# Reading a minibinder interface with sarcosine oxidase subunit delta

The target, sarcosine oxidase subunit delta from Rhizobium meliloti: MASLVPCPNCGRRPKEEFTIKGAALSRPEADADSIDWFDYVYLRENPRGAYEEYWHHTSGCRRWLVVARDTVTHEIAACCDAAGRARSEARK

The starting minibinder, 91 residues long: SRVRRLAAAILNEVEIQEGIYEQASDEFSGRELRILRSRFRRMKRLLREIIRRPSLEKIRELRRVTEEVARDFPGLSALYMMARHLEKAMQ

In silico complex, binder last:
Amino acid sequence: MASLVPCPNCGRRPKEEFTIKGAALSRPEADADSIDWFDYVYLRENPRGAYEEYWHHTSGCRRWLVVARDTVTHEIAACCDAAGRARSEARK
Amino acid sequence: SRVRRLAAAILNEVEIQEGIYEQASDEFSGRELRILRSRFRRMKRLLREIIRRPSLEKIRELRRVTEEVARDFPGLSALYMMARHLEKAMQ
Repeated sequence: MASLVPCPNCGRRPKEEFTIKGAALSRPEADADSIDWFDYVYLRENPRGAYEEYWHHTSGCRRWLVVARDTVTHEIAACCDAAGRARSEARK
Repeated sequence: SRVRRLAAAILNEVEIQEGIYEQASDEFSGRELRILRSRFRRMKRLLREIIRRPSLEKIRELRRVTEEVARDFPGLSALYMMARHLEKAMQ
């Protein structure tokens, strides 16, 4: 079964077109002083409690994406354009 | 070293956020975009210098810049928190 990524801008594209950049953790600043923040930054290949990642469609539309993976199957549950996150934070 | 590894992780995050905010550029005024671009360039320059040669002076400058960025752009507040953690690690 081919590994296809449902890019919101391009439709289903081969996974090889994308670069995985890291965990997409949005944490309240109240948690920033904990040692858990250091563990997140240092151990990002095993992010605690995080199932969202930043992906970049490097060989395609070149847009940044937030990719949510299913906790049981590890399949892509959602793939959204990351601009919405920045847009939401800017318009508060 | 721990300081260099943490600074490298912060630089990676800065680069991700830079890409995302440029991608959302239609949500910002021309003035806001000029500020964002200037702040991202400065943060990257400081982080590269810290990685090459850790310095408490440069780390404190980074903390101040990230604090200003967080005030103007709350979605970037994680950068400020990471910079505070880096400062603690240096001390």

The target's site includes a strand surface (Lys21, Tyr54, Arg63, Trp64), a helix near the end of the chain (Ala83, Ala86, Arg87, Arg91) and an aromatic patch around Trp37 and Phe38. The binder's helix 1 runs across all three, while its helix 4 lies against the aromatic patch.

All structures and binding changes here are computed predictions, not laboratory measurements. Each round mutates the best design so far, called the template, and is compared with it.

## Helix 2 and scattered interface positions

If Lys44→Arg is made in the binder, is it worth keeping? Not especially; predicted binding barely changes. Position 44 lies on helix 2, where neither positively charged side chain keeps a contact with the target. Elsewhere, binder Arg2 trades target Phe38 for Asp39 and Leu43, which suggests that the start of helix 1 is loosely placed. The starting design remains the template.

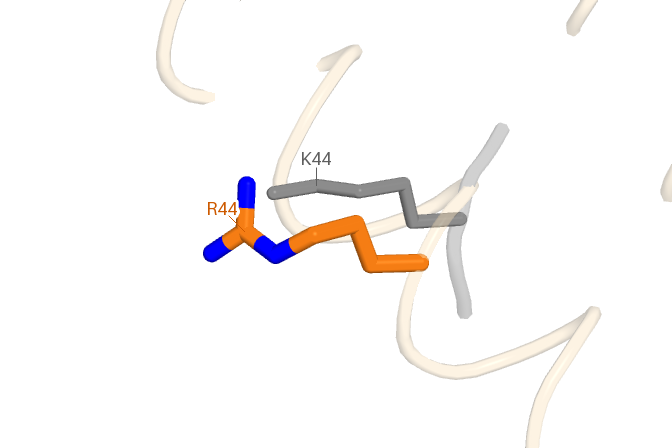
Binder Lys44→Arg, with the old side chain gray and the new one orange; target residues are blue in close-ups, but none is near enough to appear here. The close-ups each come from a single predicted structure, whose polar contacts are dashed; the discussion ignores those that don't recur across predictions.

Does Asn12→Trp + Phe28→Val + Met81→Tyr sacrifice binding strength? Yes, a great deal of predicted strength is lost, and the set is dropped. In the template, binder Asn12 on helix 1 hydrogen-bonds to the backbone of target Lys21, loop residue Phe28 rests on target Ala90, and Met81 on helix 4 meets target Ala32.

The variant cannot be placed reliably on the target, so there are no new contacts to read. A bulky ring replacing a small amide could be costly, as could shrinking Phe28, but no single mutation can be blamed.

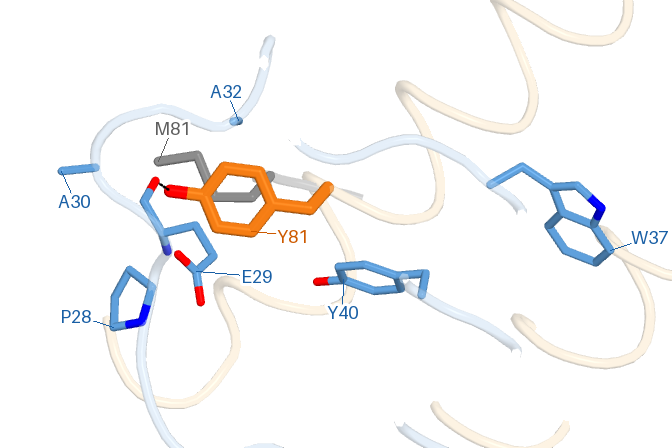
Binder Met81→Tyr, with target Pro28, Ala32, Trp37 and Tyr40 among the residues drawn.

## Helix 4 and the aromatic patch

True or false: the His85→Phe variant would outperform the template. False, the two are predicted to tie, and histidine stays. Binder His85 lies against target Trp37 and Phe38, whereas phenylalanine keeps Trp37 and meets Asp33 and Ser34. Both side chains offer a flat ring, and the more hydrophobic one may gain little from these polar neighbors.

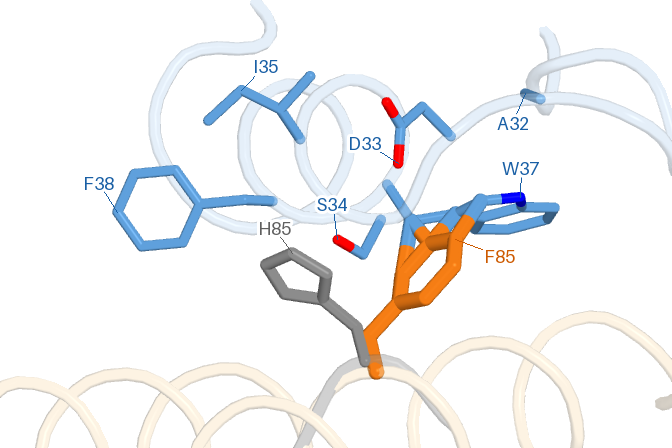
Binder His85→Phe beside target Asp33, Ser34, Trp37 and Phe38.

What would you expect from Leu79→Phe + Met81→Ala + Lys88→Leu? Expect weaker binding, so the template stands. Binder position 79 has no lasting target contact with either side chain. Alanine at 81 touches target Ala30 and Trp37 in place of Ala32, and leucine at 88 gives up lysine's glancing contact with target Asp33. On helix 1, binder Asn12 and Gln17 lose their hydrogen bonds to the target, so the cost may be spread across the interface.

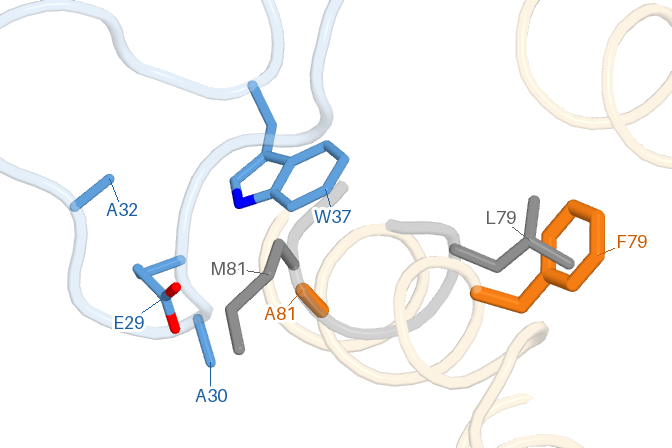
Binder Leu79→Phe + Met81→Ala with target Glu29, Ala30, Ala32 and Trp37.

Is the binder worse after Met81→Ala alone? No, it is predicted to bind about the same, and the template is unchanged. The short side chain loses target Ala32 and finds no stable replacement. The binder shifts, and its Arg2 and Arg5 form new polar contacts that may compensate. The previous round's decline therefore probably involves the other mutations, alone or in combination with this one.

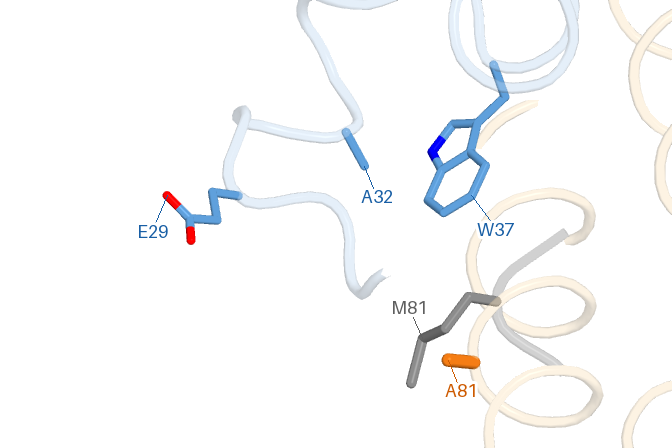
Binder Met81→Ala with target Glu29, Ala32 and Trp37.

Would Met82→Val be worth adopting? No, predicted binding declines sharply. Binder Met82 presses against target Trp37, and with valine there is no trustworthy arrangement of the complex to inspect. Methionine is long and flexible enough to mold itself to an aromatic ring. Valine is shorter, branches next to the backbone and is less suited to helices, so either lost reach or a disturbed helix could be responsible.

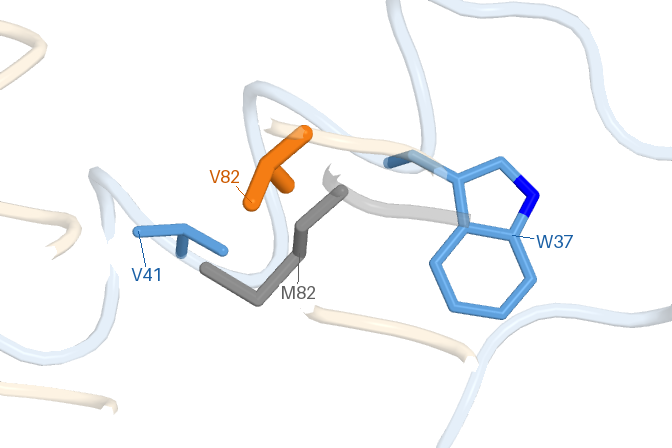
Binder Met82→Val with target Trp37 and Val41.

## The middle of helix 1

Does Glu15→Tyr cost binding strength? No, computed strength is preserved, though with no gain to carry forward. Binder Glu15 only grazes target Trp64, and tyrosine does the same. An aromatic ring generally needs a surface to lie on, and this position seems too peripheral to provide one.

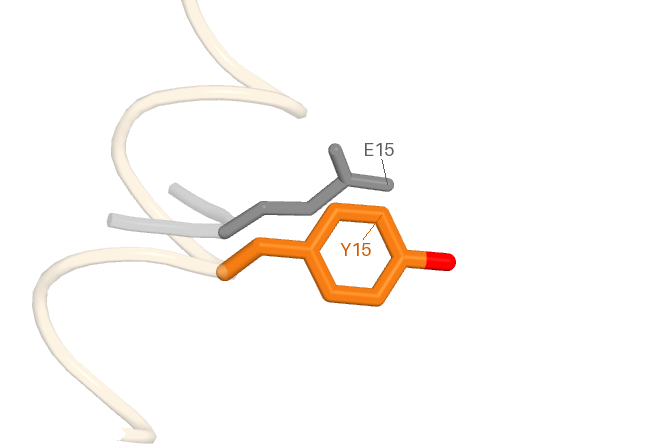
Binder Glu15→Tyr, with no target residue close enough to draw.

True or false: Glu13→Gln would beat the template in binding the target. True, it is predicted to bind better, and it becomes the new template. Binder Glu13 only brushes target Tyr40 and Tyr54. Glutamine hydrogen-bonds to the backbone of target Ala23 and rests against Leu25, which binder Ala78 now reaches too.

The two side chains are nearly the same size, but glutamine is neutral and can donate a hydrogen bond. The likely lesson is that an amide suits this spot beside the target's backbone better than a carboxylate, which is costly to take out of water.

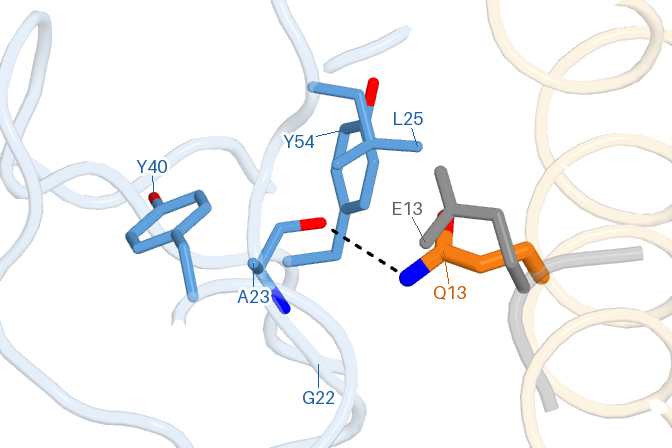
Binder Glu13→Gln among target Gly22, Ala23, Leu25, Tyr40 and Tyr54.

## Position 81 and the far end of helix 1

What should Met81→Ala do on this new template? Expect roughly unchanged binding, so methionine stays. Binder Met81 here touches target Pro28, Ala32 and Trp37, while alanine retains only Pro28. That extra packing apparently contributes little, or is offset by rearrangements such as binder Ala9 meeting target Phe38.

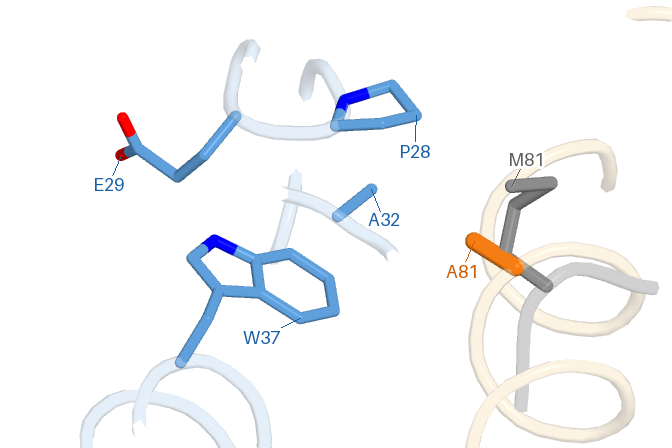
Binder Met81→Ala with target Pro28, Glu29, Ala32 and Trp37.

Does Gln23→Glu leave a worse binder than the template? No, it binds slightly better in the prediction and is carried forward. Both side chains lie against target Arg63 and Trp64 and hydrogen-bond to the Trp64 backbone. Glutamate, however, replaces a hydrogen bond to target Asp81 with a close approach of two negative charges, normally a penalty.

In return, binder residue 23 gains a backbone hydrogen bond to target Arg87, and binder Glu27 and Arg2 form salt bridges with target Arg91 and Asp39, respectively. These gains and the nearby arginines may just outweigh the repulsion.

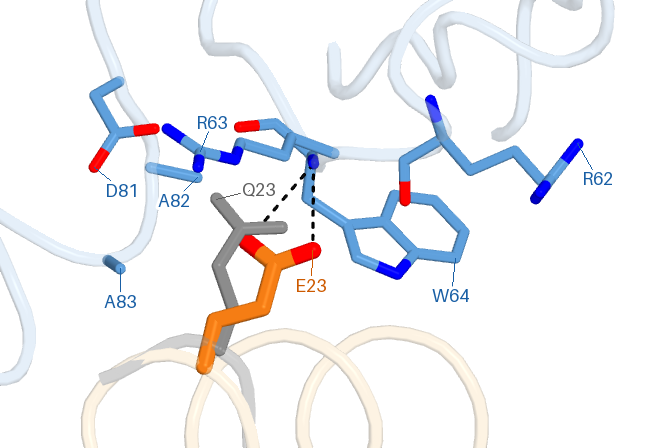
Binder Gln23→Glu with target Arg62, Arg63, Trp64, Asp81, Ala82 and Ala83.

If Met81→Leu is introduced, does it earn a place? Not especially; modelled binding hardly moves, and it is left out. Binder Met81 now touches only target Pro28, while leucine adds Ala32, Asp33 and Trp37. The two salt bridges just gained disappear, which may cancel any benefit. Since alanine also ties with methionine, the amount of packing at position 81 looks like a poor guide to the outcome.

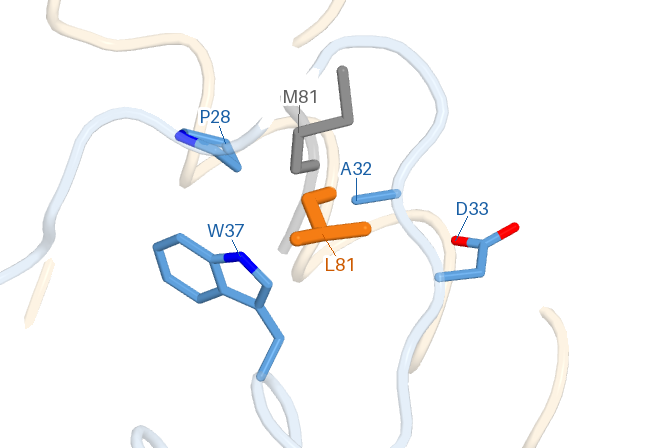
Binder Met81→Leu with target Pro28, Ala32, Asp33 and Trp37.

Is binding strength sacrificed by Ser25→Ala? Yes, predicted strength falls, and serine is retained. Neither residue holds a contact with the target from this position late in helix 1, so direct contacts do not explain the loss. Elsewhere, binder Arg2 loses target Asp39 and binder Met81 loses target Pro28. The serine hydroxyl might help shape the end of the helix, but that is conjecture.

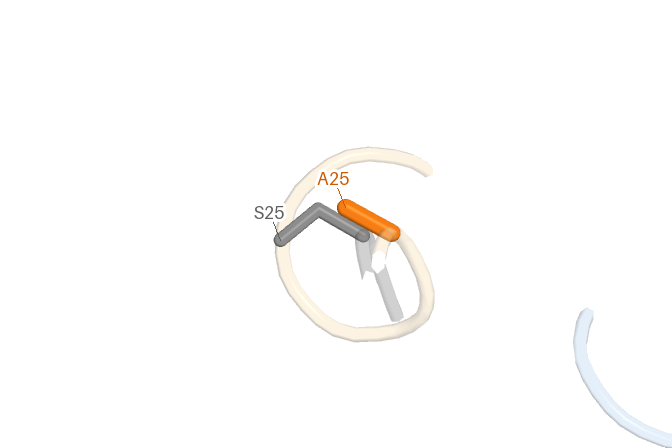
Binder Ser25→Ala, with no target residue within drawing range.

## The Tyr54 contact and outlying positions

True or false: Gln17→Leu + Lys44→Arg + Tyr80→Asp would outperform the template. True, predicted binding improves, and all three mutations enter the template. On helix 1, binder Gln17 hydrogen-bonds to target Tyr54, whereas leucine makes a nonpolar contact with it. Binder positions 44 and 80, on helices 2 and 4, have no persistent target contact before or after.

Leucine plausibly extends the hydrophobic patch that binder Ile16 and Ile20 already present to that tyrosine. It cannot take sole credit, however: Lys44→Arg ties on the starting design, but Tyr80→Asp is not tested alone and could act indirectly.

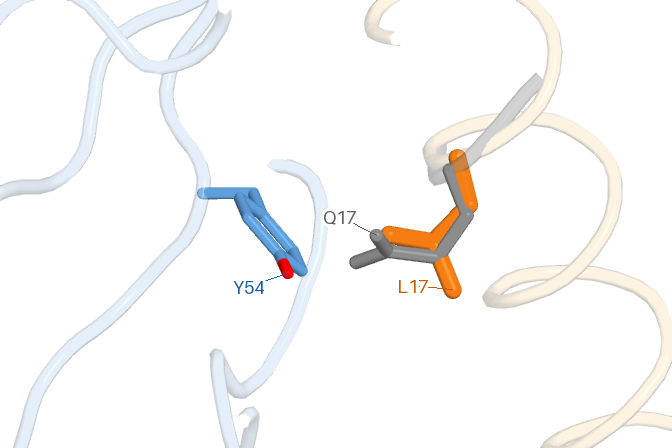
Binder Gln17→Leu beside target Tyr54.

## The ends of helices 4 and 1

What would you expect if Lys88→Ala were applied? Expect about the same binding, leaving the template as it is. Near the end of helix 4, neither lysine nor alanine engages the target consistently, so this charge seems dispensable for binding. Binder Gln13 loses its contact with target Tyr42 at no evident cost.

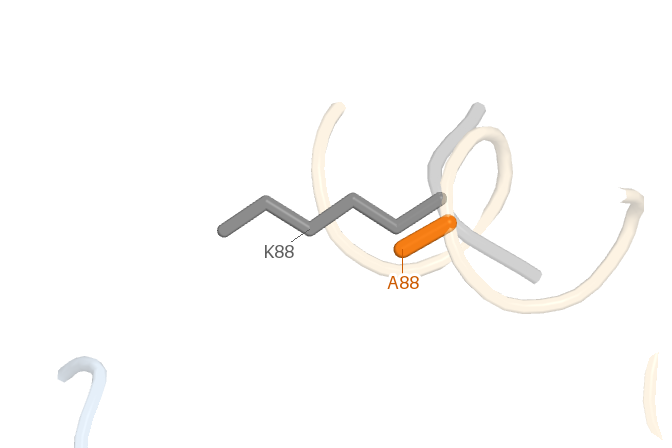
Binder Lys88→Ala, with no target residue near enough to show.

Is the design a worse binder after Glu27→Gln? Yes, it is predicted to bind far worse, and glutamate stays. Binder Glu27, at the end of helix 1, lies along target Arg87 and forms a salt bridge with Arg91. With glutamine the binder sits differently: residue 27 meets target Arg63 and Trp64, hydrogen-bonds to Asp81 and the Trp64 backbone, and makes a backbone hydrogen bond to Arg85.

Most of these partners belong to binder position 23 in the template, which suggests that the helix has slipped by about a turn. The charge may therefore help hold it in register. The same substitution that helps at position 13 here removes half of an ion pair.

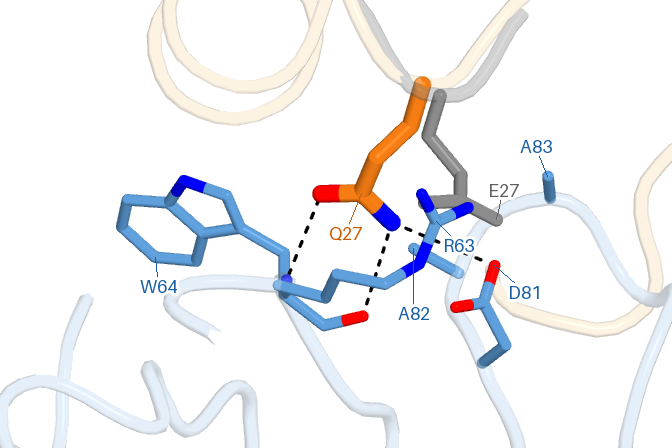
Binder Glu27→Gln, with the old binder overlaid on the new pose, beside target Arg63, Trp64, Asp81, Ala82 and Ala83.

## The whole interface

The best design overall: SRVRRLAAAILNQVEILEGIYEEASDEFSGRELRILRSRFRRMRRLLREIIRRPSLEKIRELRRVTEEVARDFPGLSALDMMARHLEKAMQ

It carries Glu13→Gln + Gln17→Leu + Gln23→Glu + Lys44→Arg + Tyr80→Asp. It is predicted to bind far better than the starting design, with moderate confidence in the modelled interface.

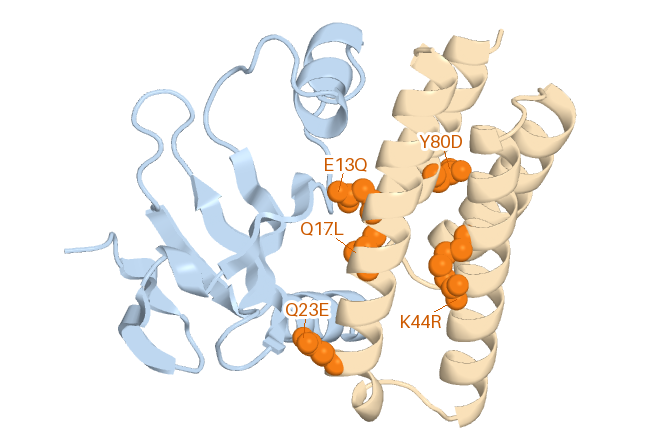
The final complex, with the target pale blue, the binder pale orange and the side chains that differ from the start as orange spheres.

The predictions favor a binder whose helix 1 carries most of the interface. Its center is hydrophobic, with Ile16 and Ile20 covering target Tyr54 and Trp64, and Leu17 joining them on Tyr54, although support for that leucine comes from a combined round. Polar side chains on either side engage the target's backbone: amides at binder positions 12 and 13, and glutamate, narrowly preferred to glutamine, at 23. Acidic residues finish the helix, with binder Asp26 and Glu27 pairing with target Arg87 and Arg91.

On helix 4, the predictions favor long, flexible Met82 against the target's aromatic patch, where it ends up on Phe38 and Tyr42. Binder position 85 accepts histidine or phenylalanine, and 81 accepts methionine, leucine or alanine, while the single mutations at 15, 44 and 88 change little. The predictions argue against a negative charge at 13, neutralizing Glu27, valine at 82 and alanine at 25, as well as the combinations Asn12→Trp + Phe28→Val + Met81→Tyr and Leu79→Phe + Met81→Ala + Lys88→Leu.